Designing a minibinder against protein ninG

Target, protein ninG: MKKALSKKLDKLWSDKVKEYGMCEYCHKTKNLNAHHFYSRSIRSVRWDIDNGFCLCVGCHVFSSSFSAHKTPAEFVEWAVEKRGIRWYKTVKERKNTVVKLTDDDYEEIALKLKQTTFDF

Starting binder: QFPPASQATPEEIARREEILRNHLQGPGVRKRYNRASPEEQREYLAQIKRLFMRDFGLSSAQADGVIGE

Modelled complex:
């Protein structure tokens, strides 16, 4: 029942993160993925835009010199340096918050993710 | 990540301008722009301008110059 809603939200979240339009590390404009900073299994931040990075496939998964998957420590260092310590503390606090999501919460998240935004 | 334009060489500025140029030609940007109303198009370009001033250290004039191409 909630599996279909979660899949819908995953797509909306991914599309919203990718609206950045380029890799946040190398600025490539093609083959972009939405990466979860804290694991997608953590419901409090799974669909949180602040928990997302737009990365090309190389910087997401494949590059041994720099990627979220192959060089996770260097990725976290870069992410905190790029977005700042206040961003990091905010997302970390949200990640540690226990949540119980209702159907209304799923709809509210979906509406937020569908909003046209004109500021990043 | 990038220092202000006042602290950058002309070569550094040219690189940042090229990133903006490539961004404007990117498939995601083109798709969103082409589907938008004229008002939304103006707002979207303003969003991109603010992003490149904030994160790439371009001046307003430098960003406008690239966007106007």
């Amino acid at each position: 029942m909630k599996k279909a809603l979660s899949k819908k939200l995953d797509k909306l979240w991914s599309d919203k993160v990718k609206e950045y339009g380029m890799c946040e590390y190398c600025h490539k404009t093609k083959n972009l993925n939405a990466h979860h900073f804290y694991s997608r299994s953590i419901r409090s931040v799974r669909w949180d835009i602040d928990n997302g990075f737009c990365l090309c496939v190389g910087c997401h998964v494949f590059s041994s010199s720099f990627s979220a998957h192959k060089t996770p420590a260097e990725f976290v260092e870069w992410a905190v340096e790029k977005r700042g310590i206040r961003w990091y503390k905010t997302v970390k606090e949200r990640k540690n918050t226990v949540v119980k999501l209702t159907d209304d919460d799923y709809e509210e998240i979906a509406l937020k993710l569908k909003q046209t935004t004109f500021d990043f | 990540q990038f220092p202000p334009a006042s602290q950058a060489t002309p070569e550094e500025i040219a690189r940042r301008e090229e990133i903006l140029r490539n961004h404007l030609q990117g498939p995601g940007v083109r798709k969103r722009y082409n589907r938008a109303s004229p008002e939304e198009q103006r707002e979207y370009l303003a969003q991109i301008k603010r992003l490149f001033m904030r994160d790439f250290g371009l001046s307003s004039a430098q960003a406008d110059g690239v966007i106007g191409e």

All structures and binding effects described here are computed predictions, and none has been measured in an experiment.

1. The starting binder is the first parent sequence. Its R50, in helix 3, hydrogen-bonds to the backbone of target F118 and forms a salt bridge with target D119. With R50V, is predicted binding tightened or loosened? Greatly loosened, with no reliable bound pose. Valine can make neither polar interaction, which may explain the loss.

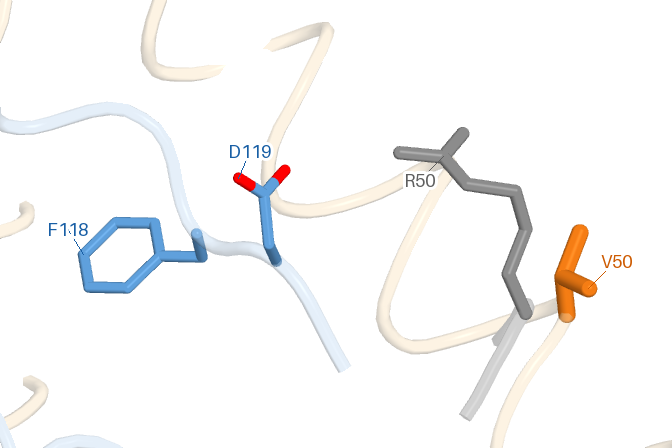
R50V near target F118 and D119, with the old side chain in gray, the new one in orange and target residues in blue. Here and below, any dashes link polar atoms that lie close in one sampled model; the text counts only contacts that most of the models share.

2. How would R50L, replacing the same link to target F118 and D119, change the interaction? It would be expected to weaken it sharply. Again no convincing pose emerges. Leucine is longer than valine and more at home in a helix, so the missing polar, charged tip is the likelier shared problem.

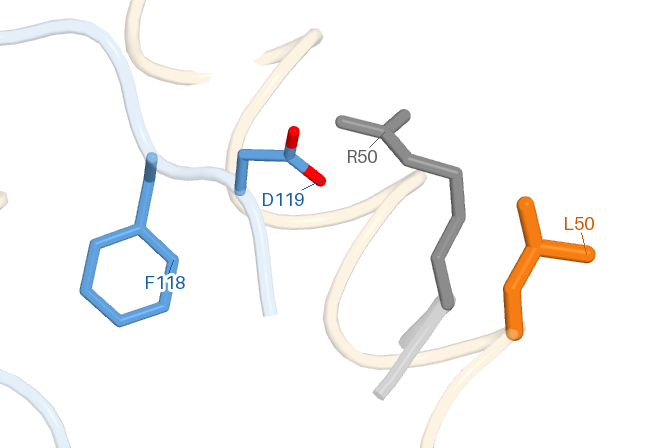
R50L near target F118 and D119.

3. Binder H23, in helix 1, rests against target G21 and M22. Is predicted binding worse or better with H23M? Better, and this design becomes the parent sequence. The flexible, nonpolar methionine packs on target M22, which probably suits it better than histidine. Binder R32 gains contacts with target D15, K18 and E19, while R50 loses its salt bridge, so that bridge is apparently dispensable here.

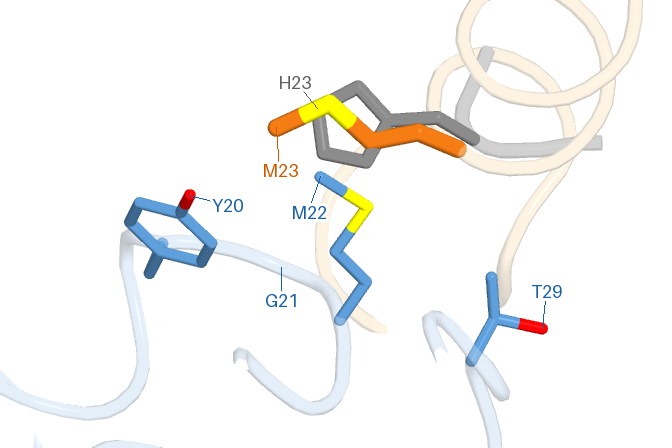
H23M with target Y20, G21, M22 and T29.

4. Binder L51, in helix 3, lies against target Y20 and F120. Does L51G tighten or loosen binding? It loosens it badly, by the look of the prediction, and the binder finds no dependable placement. Glycine takes away the side chain that meets those aromatic rings and may also destabilize the helix.

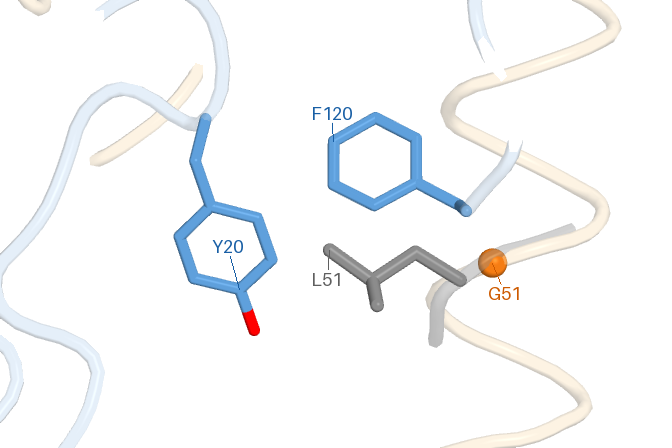
L51G with target Y20 and F120.

5. Binder I19, in helix 1, touches target M22 and H27. What would I19Y do to the interaction? It would weaken it severely in the model, leaving no trustworthy pose. The larger, hydroxyl-bearing ring may not fit the space that isoleucine fills.

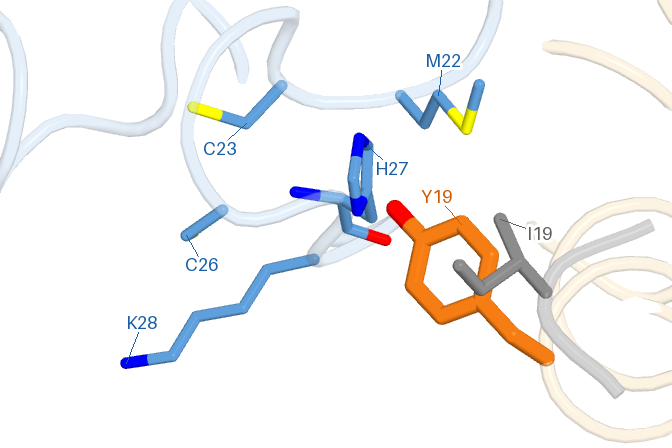
I19Y laid onto the parent's pose, with target M22, C23, C26, H27 and K28.

6. Binder G28, in helix 2, has no lasting contact with the target. Is computed binding worse or better with G28V? Better, and the substitution joins H23M in the parent sequence. Valine packs against target E19 and G21, probably filling space that glycine leaves empty. Binder M23 now reaches target F120, and R32 trades its recent contacts for target F118 and the backbone of T116.

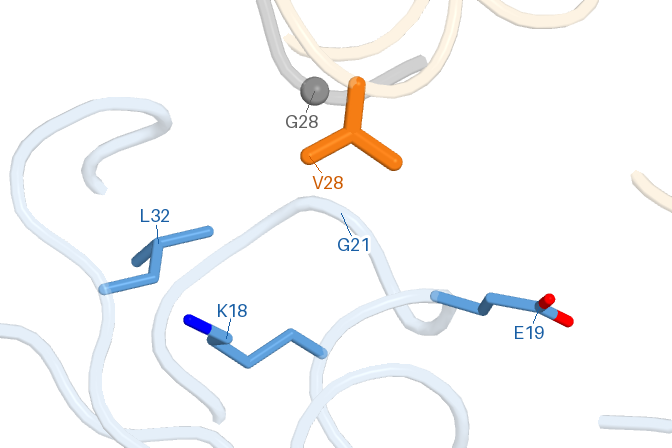
G28V with target K18, E19, G21 and L32.

7. Binder I48, in helix 3, packs against target F120. With I48L, is binding tightened or loosened? Loosened, the prediction suggests. Leucine only grazes target E19, and binder M23, R32 and Y44 lose packing on target F118 or F120, despite new hydrogen bonds elsewhere. The two side chains are equal in size, so the shape of the branching seems to matter.

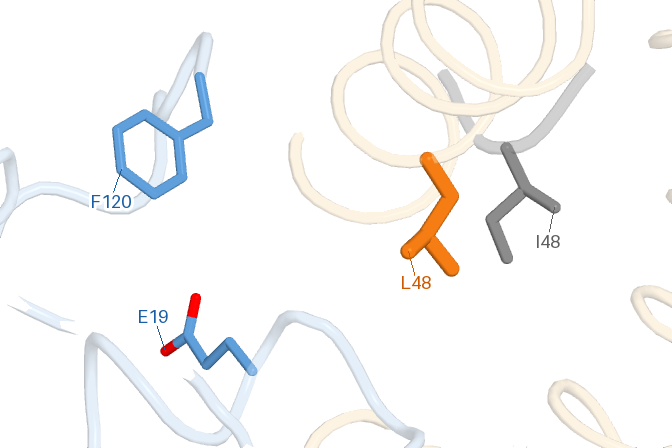
I48L with target E19 and F120.

8. Binder G26, in the loop before helix 2, just brushes target T29. How would G26T change the interaction? It is predicted to weaken it greatly. Threonine packs on target G21 and hydrogen-bonds to its backbone, but binder P27 loses target T29 and K30, and R32 comes near the like-charged target K16. The loop may need glycine's small size or backbone freedom.

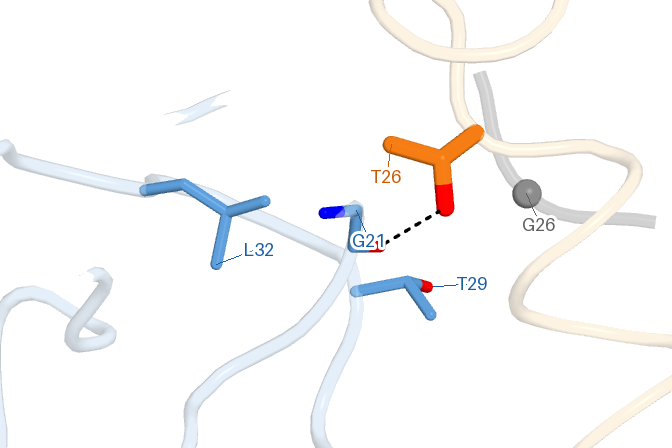
G26T with target G21, T29 and L32.

9. Binder F52, in helix 3, sits against target M22. Is modelled binding worse or better with F52Q? Worse. Glutamine holds no steady contact, the binder shifts, and its M23 and V28 lose target F120 and E19, respectively. A polar amide is probably a poor substitute for a ring beside methionine.

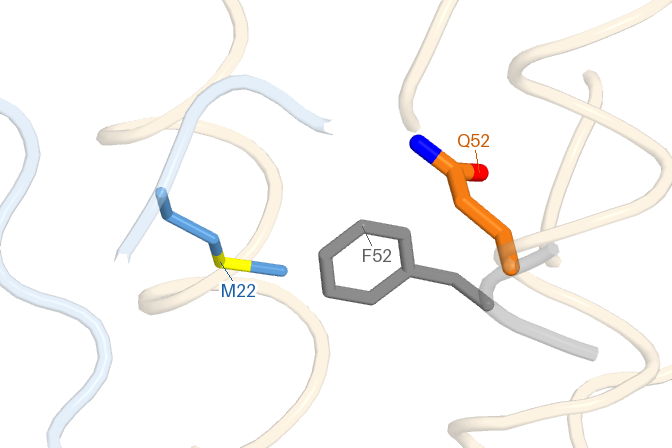
F52Q beside target M22.

10. Binder R32, in helix 2, forms a salt bridge with target E19, hydrogen-bonds to the backbone of target T116 and packs on target F118. Does R32K tighten or loosen predicted binding? Seemingly neither, and the parent sequence keeps arginine. Lysine, also long and positive, preserves the contacts with T116 and F118. The lost salt bridge appears to contribute little.

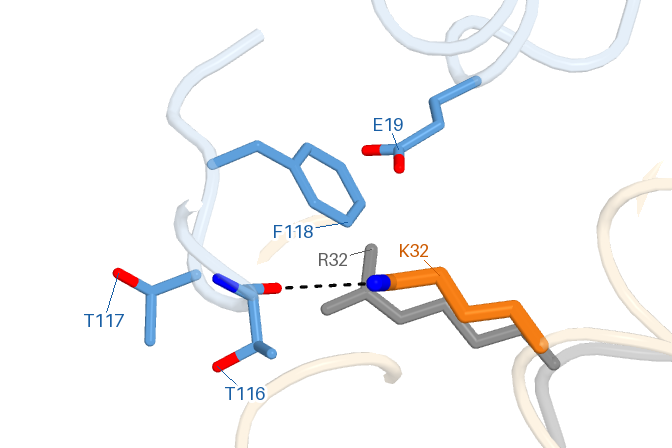
R32K with target E19, T116, T117 and F118.

11. How would G26E, at the loop glycine that skims target T29, alter the interaction? It would be expected to weaken it drastically. No credible pose is found. As with threonine, a side chain may crowd or constrain the turn, though without a pose this remains a guess.

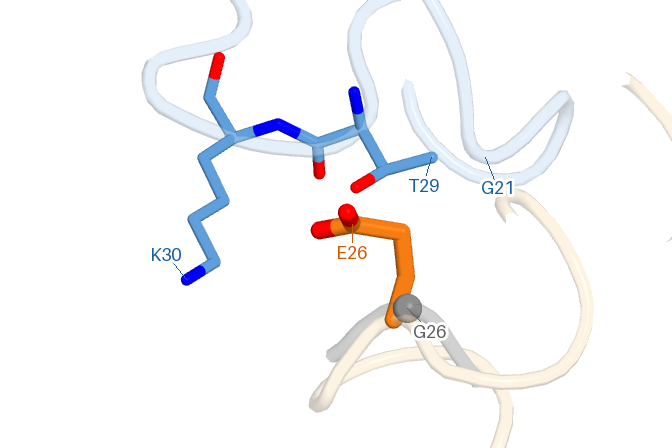
G26E laid onto the parent's pose, with target G21, T29 and K30.

12. Is predicted binding worse or better with F52K, which replaces the ring lying on target M22? Much worse. Lysine packs on target Y20 and M22 and hydrogen-bonds to the Y20 backbone, but binder M23, V28 and R32 all lose contacts. Together with F52Q, this suggests that the spot favors a nonpolar side chain.

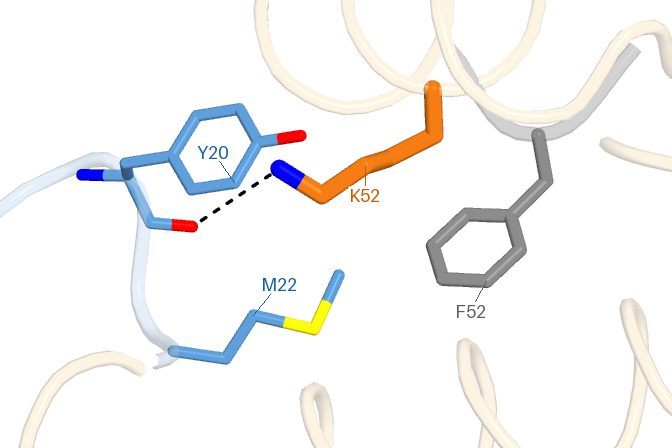
F52K with target Y20 and M22.

13. Binder M23 now packs on target M22 and F120. With M23Y, is binding tightened or loosened? Tightened, by the look of the model, and this design becomes the parent sequence. Tyrosine spreads across target Y20, G21 and M22 and hydrogen-bonds to the Y20 backbone, while binder R32 loses its bond to target T116. The broad ring probably covers this stretch more fully.

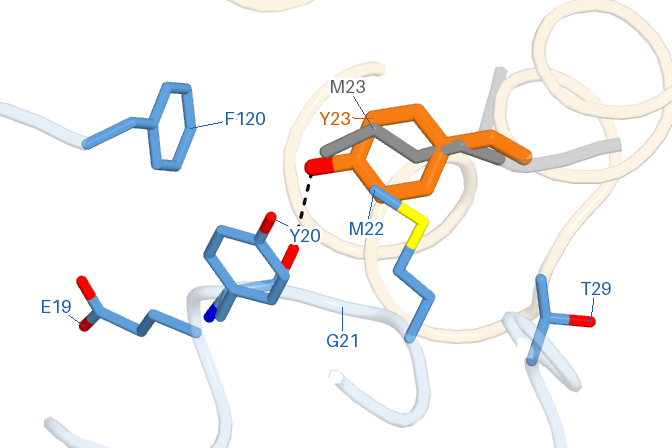
M23Y with target E19, Y20, G21, M22, T29 and F120.

14. Binder G26 still makes only glancing contact with target T29. What would G26L do to the interaction? It would weaken it greatly, according to the prediction. Leucine packs on target G21 and T29, but binder I19, Y23 and P27 lose target H27, G21 and T29, respectively. Nonpolar bulk, too, seems to displace its neighbors.

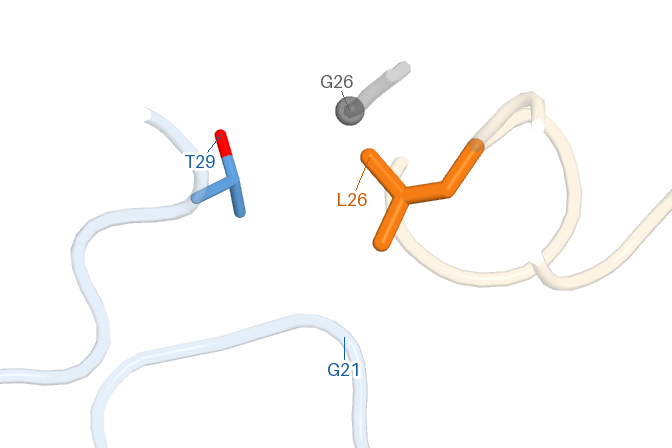
G26L with target G21 and T29.

15. Binder Y23 covers target Y20, G21 and M22, with a hydrogen bond to the Y20 backbone. Is computed binding worse or better with Y23F? Neither; it is about the same, and tyrosine stays. Phenylalanine packs on target G21, M22 and F120, and binder R32 regains its bond to target T116. The large ring probably matters more than the hydroxyl.

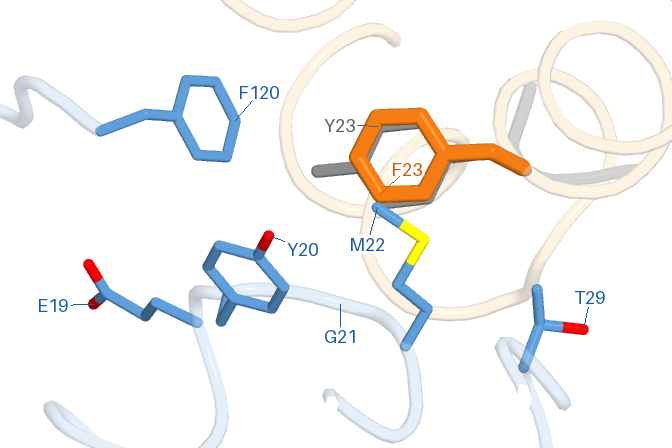
Y23F with target E19, Y20, G21, M22, T29 and F120.

16. Does G26N, again at the glycine grazing target T29, tighten or loosen binding? The model points to a large loosening. Asparagine touches target T29 and hydrogen-bonds to the backbone of target G21, but binder P27 loses target T29 and K30, and V28 loses target E19. Asparagine can often stand in for glycine in turns, so lack of room may be the difficulty.

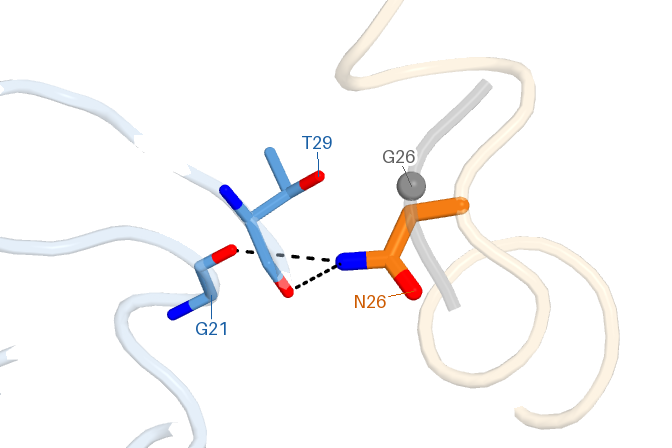
G26N with target G21 and T29.

17. Binder R54, in helix 3, hydrogen-bonds to the backbone of F120, the target's last residue. How would R54F change the interaction? The prediction is that it likely wouldn't, and the parent sequence stands. Phenylalanine finds no stable contact, while binder R50 regains its salt bridge with target D119. The lost bond may be minor, or the bridge may offset it.

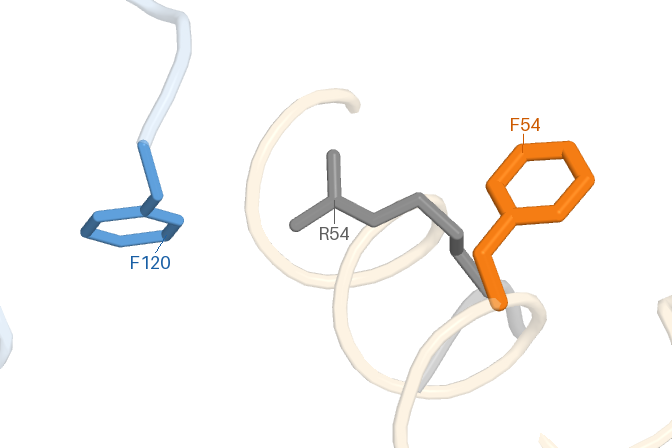
R54F beside target F120.

18. Binder F52 still rests on target M22, now in a parent carrying Y23. Is predicted binding worse or better with F52K in this setting? Far worse. Lysine scarcely reaches target Y20, binder Y23 and L51 lose their hydrogen bond and packing there, and R54 loses target F120. Removing the ring seems to unsettle the surrounding interface in both parents.

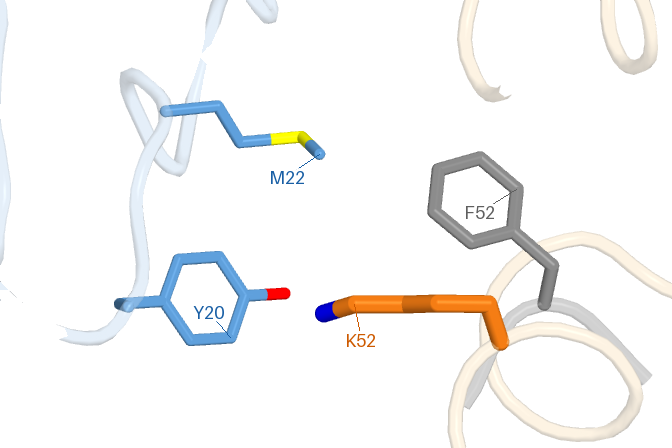
F52K in the Y23 parent, with target Y20 and M22.

19. Binder Y44, in helix 3, lightly touches target F120. With Y44P, is binding tightened or loosened? Loosened, judging by the prediction. Proline only brushes target F118, and binder L51 loses target F120, although R50 regains its salt bridge. Proline lacks a backbone NH and may distort the helix that presents L51.

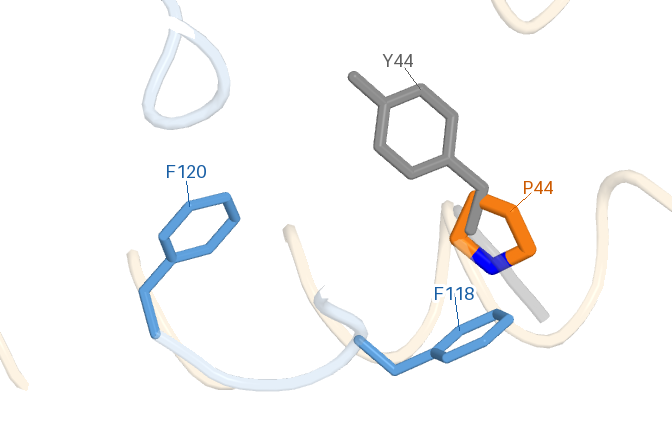
Y44P with target F118 and F120.

The best design overall is design 13, which carries H23Y + G28V relative to the start. It is predicted to bind far better than the starting binder, with a confidently modelled interface.

Final binder: QFPPASQATPEEIARREEILRNYLQGPVVRKRYNRASPEEQREYLAQIKRLFMRDFGLSSAQADGVIGE

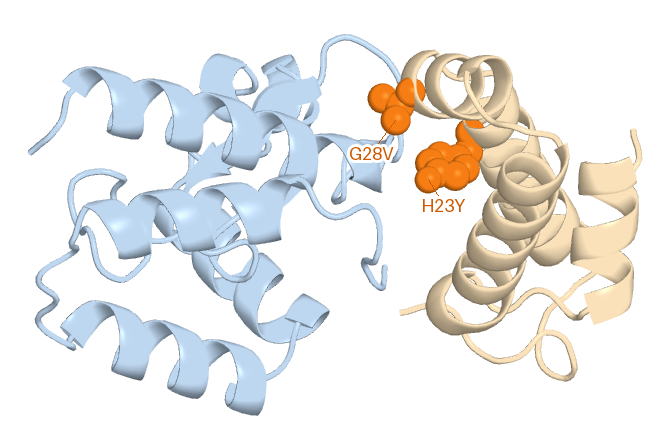
The whole final complex, with the target in pale blue, the binder in pale orange and the side chains that differ from the start as orange spheres.

The predictions favor close, largely nonpolar packing over target E19 to M22, flanked by target H27, T29 and K30 and by target F118 and F120. Binder position 23 does best with a large aromatic ring, tyrosine or phenylalanine, and position 28 gains from valine against target E19 and G21. They also favor keeping binder I19 against target H27, L51 against target Y20 and F120, F52 against target M22, and isoleucine at 48. Binder F2 and F56 on target H27, P27 on target T29 and K30, and Q47 on target F120 contribute contacts but are untested.

Charged positions are less clear-cut. Binder position 32 accepts lysine and position 54 accepts phenylalanine. Arginine is favored over valine or leucine at 50 in the starting binder, though the final contacts do not explain why.

The predictions argue against replacing binder G26, and against polar or charged side chains at 52, tyrosine at 19, glycine at 51 and proline at 44. Here, a new hydrogen bond is not expected to help when it comes at the cost of the surrounding packing.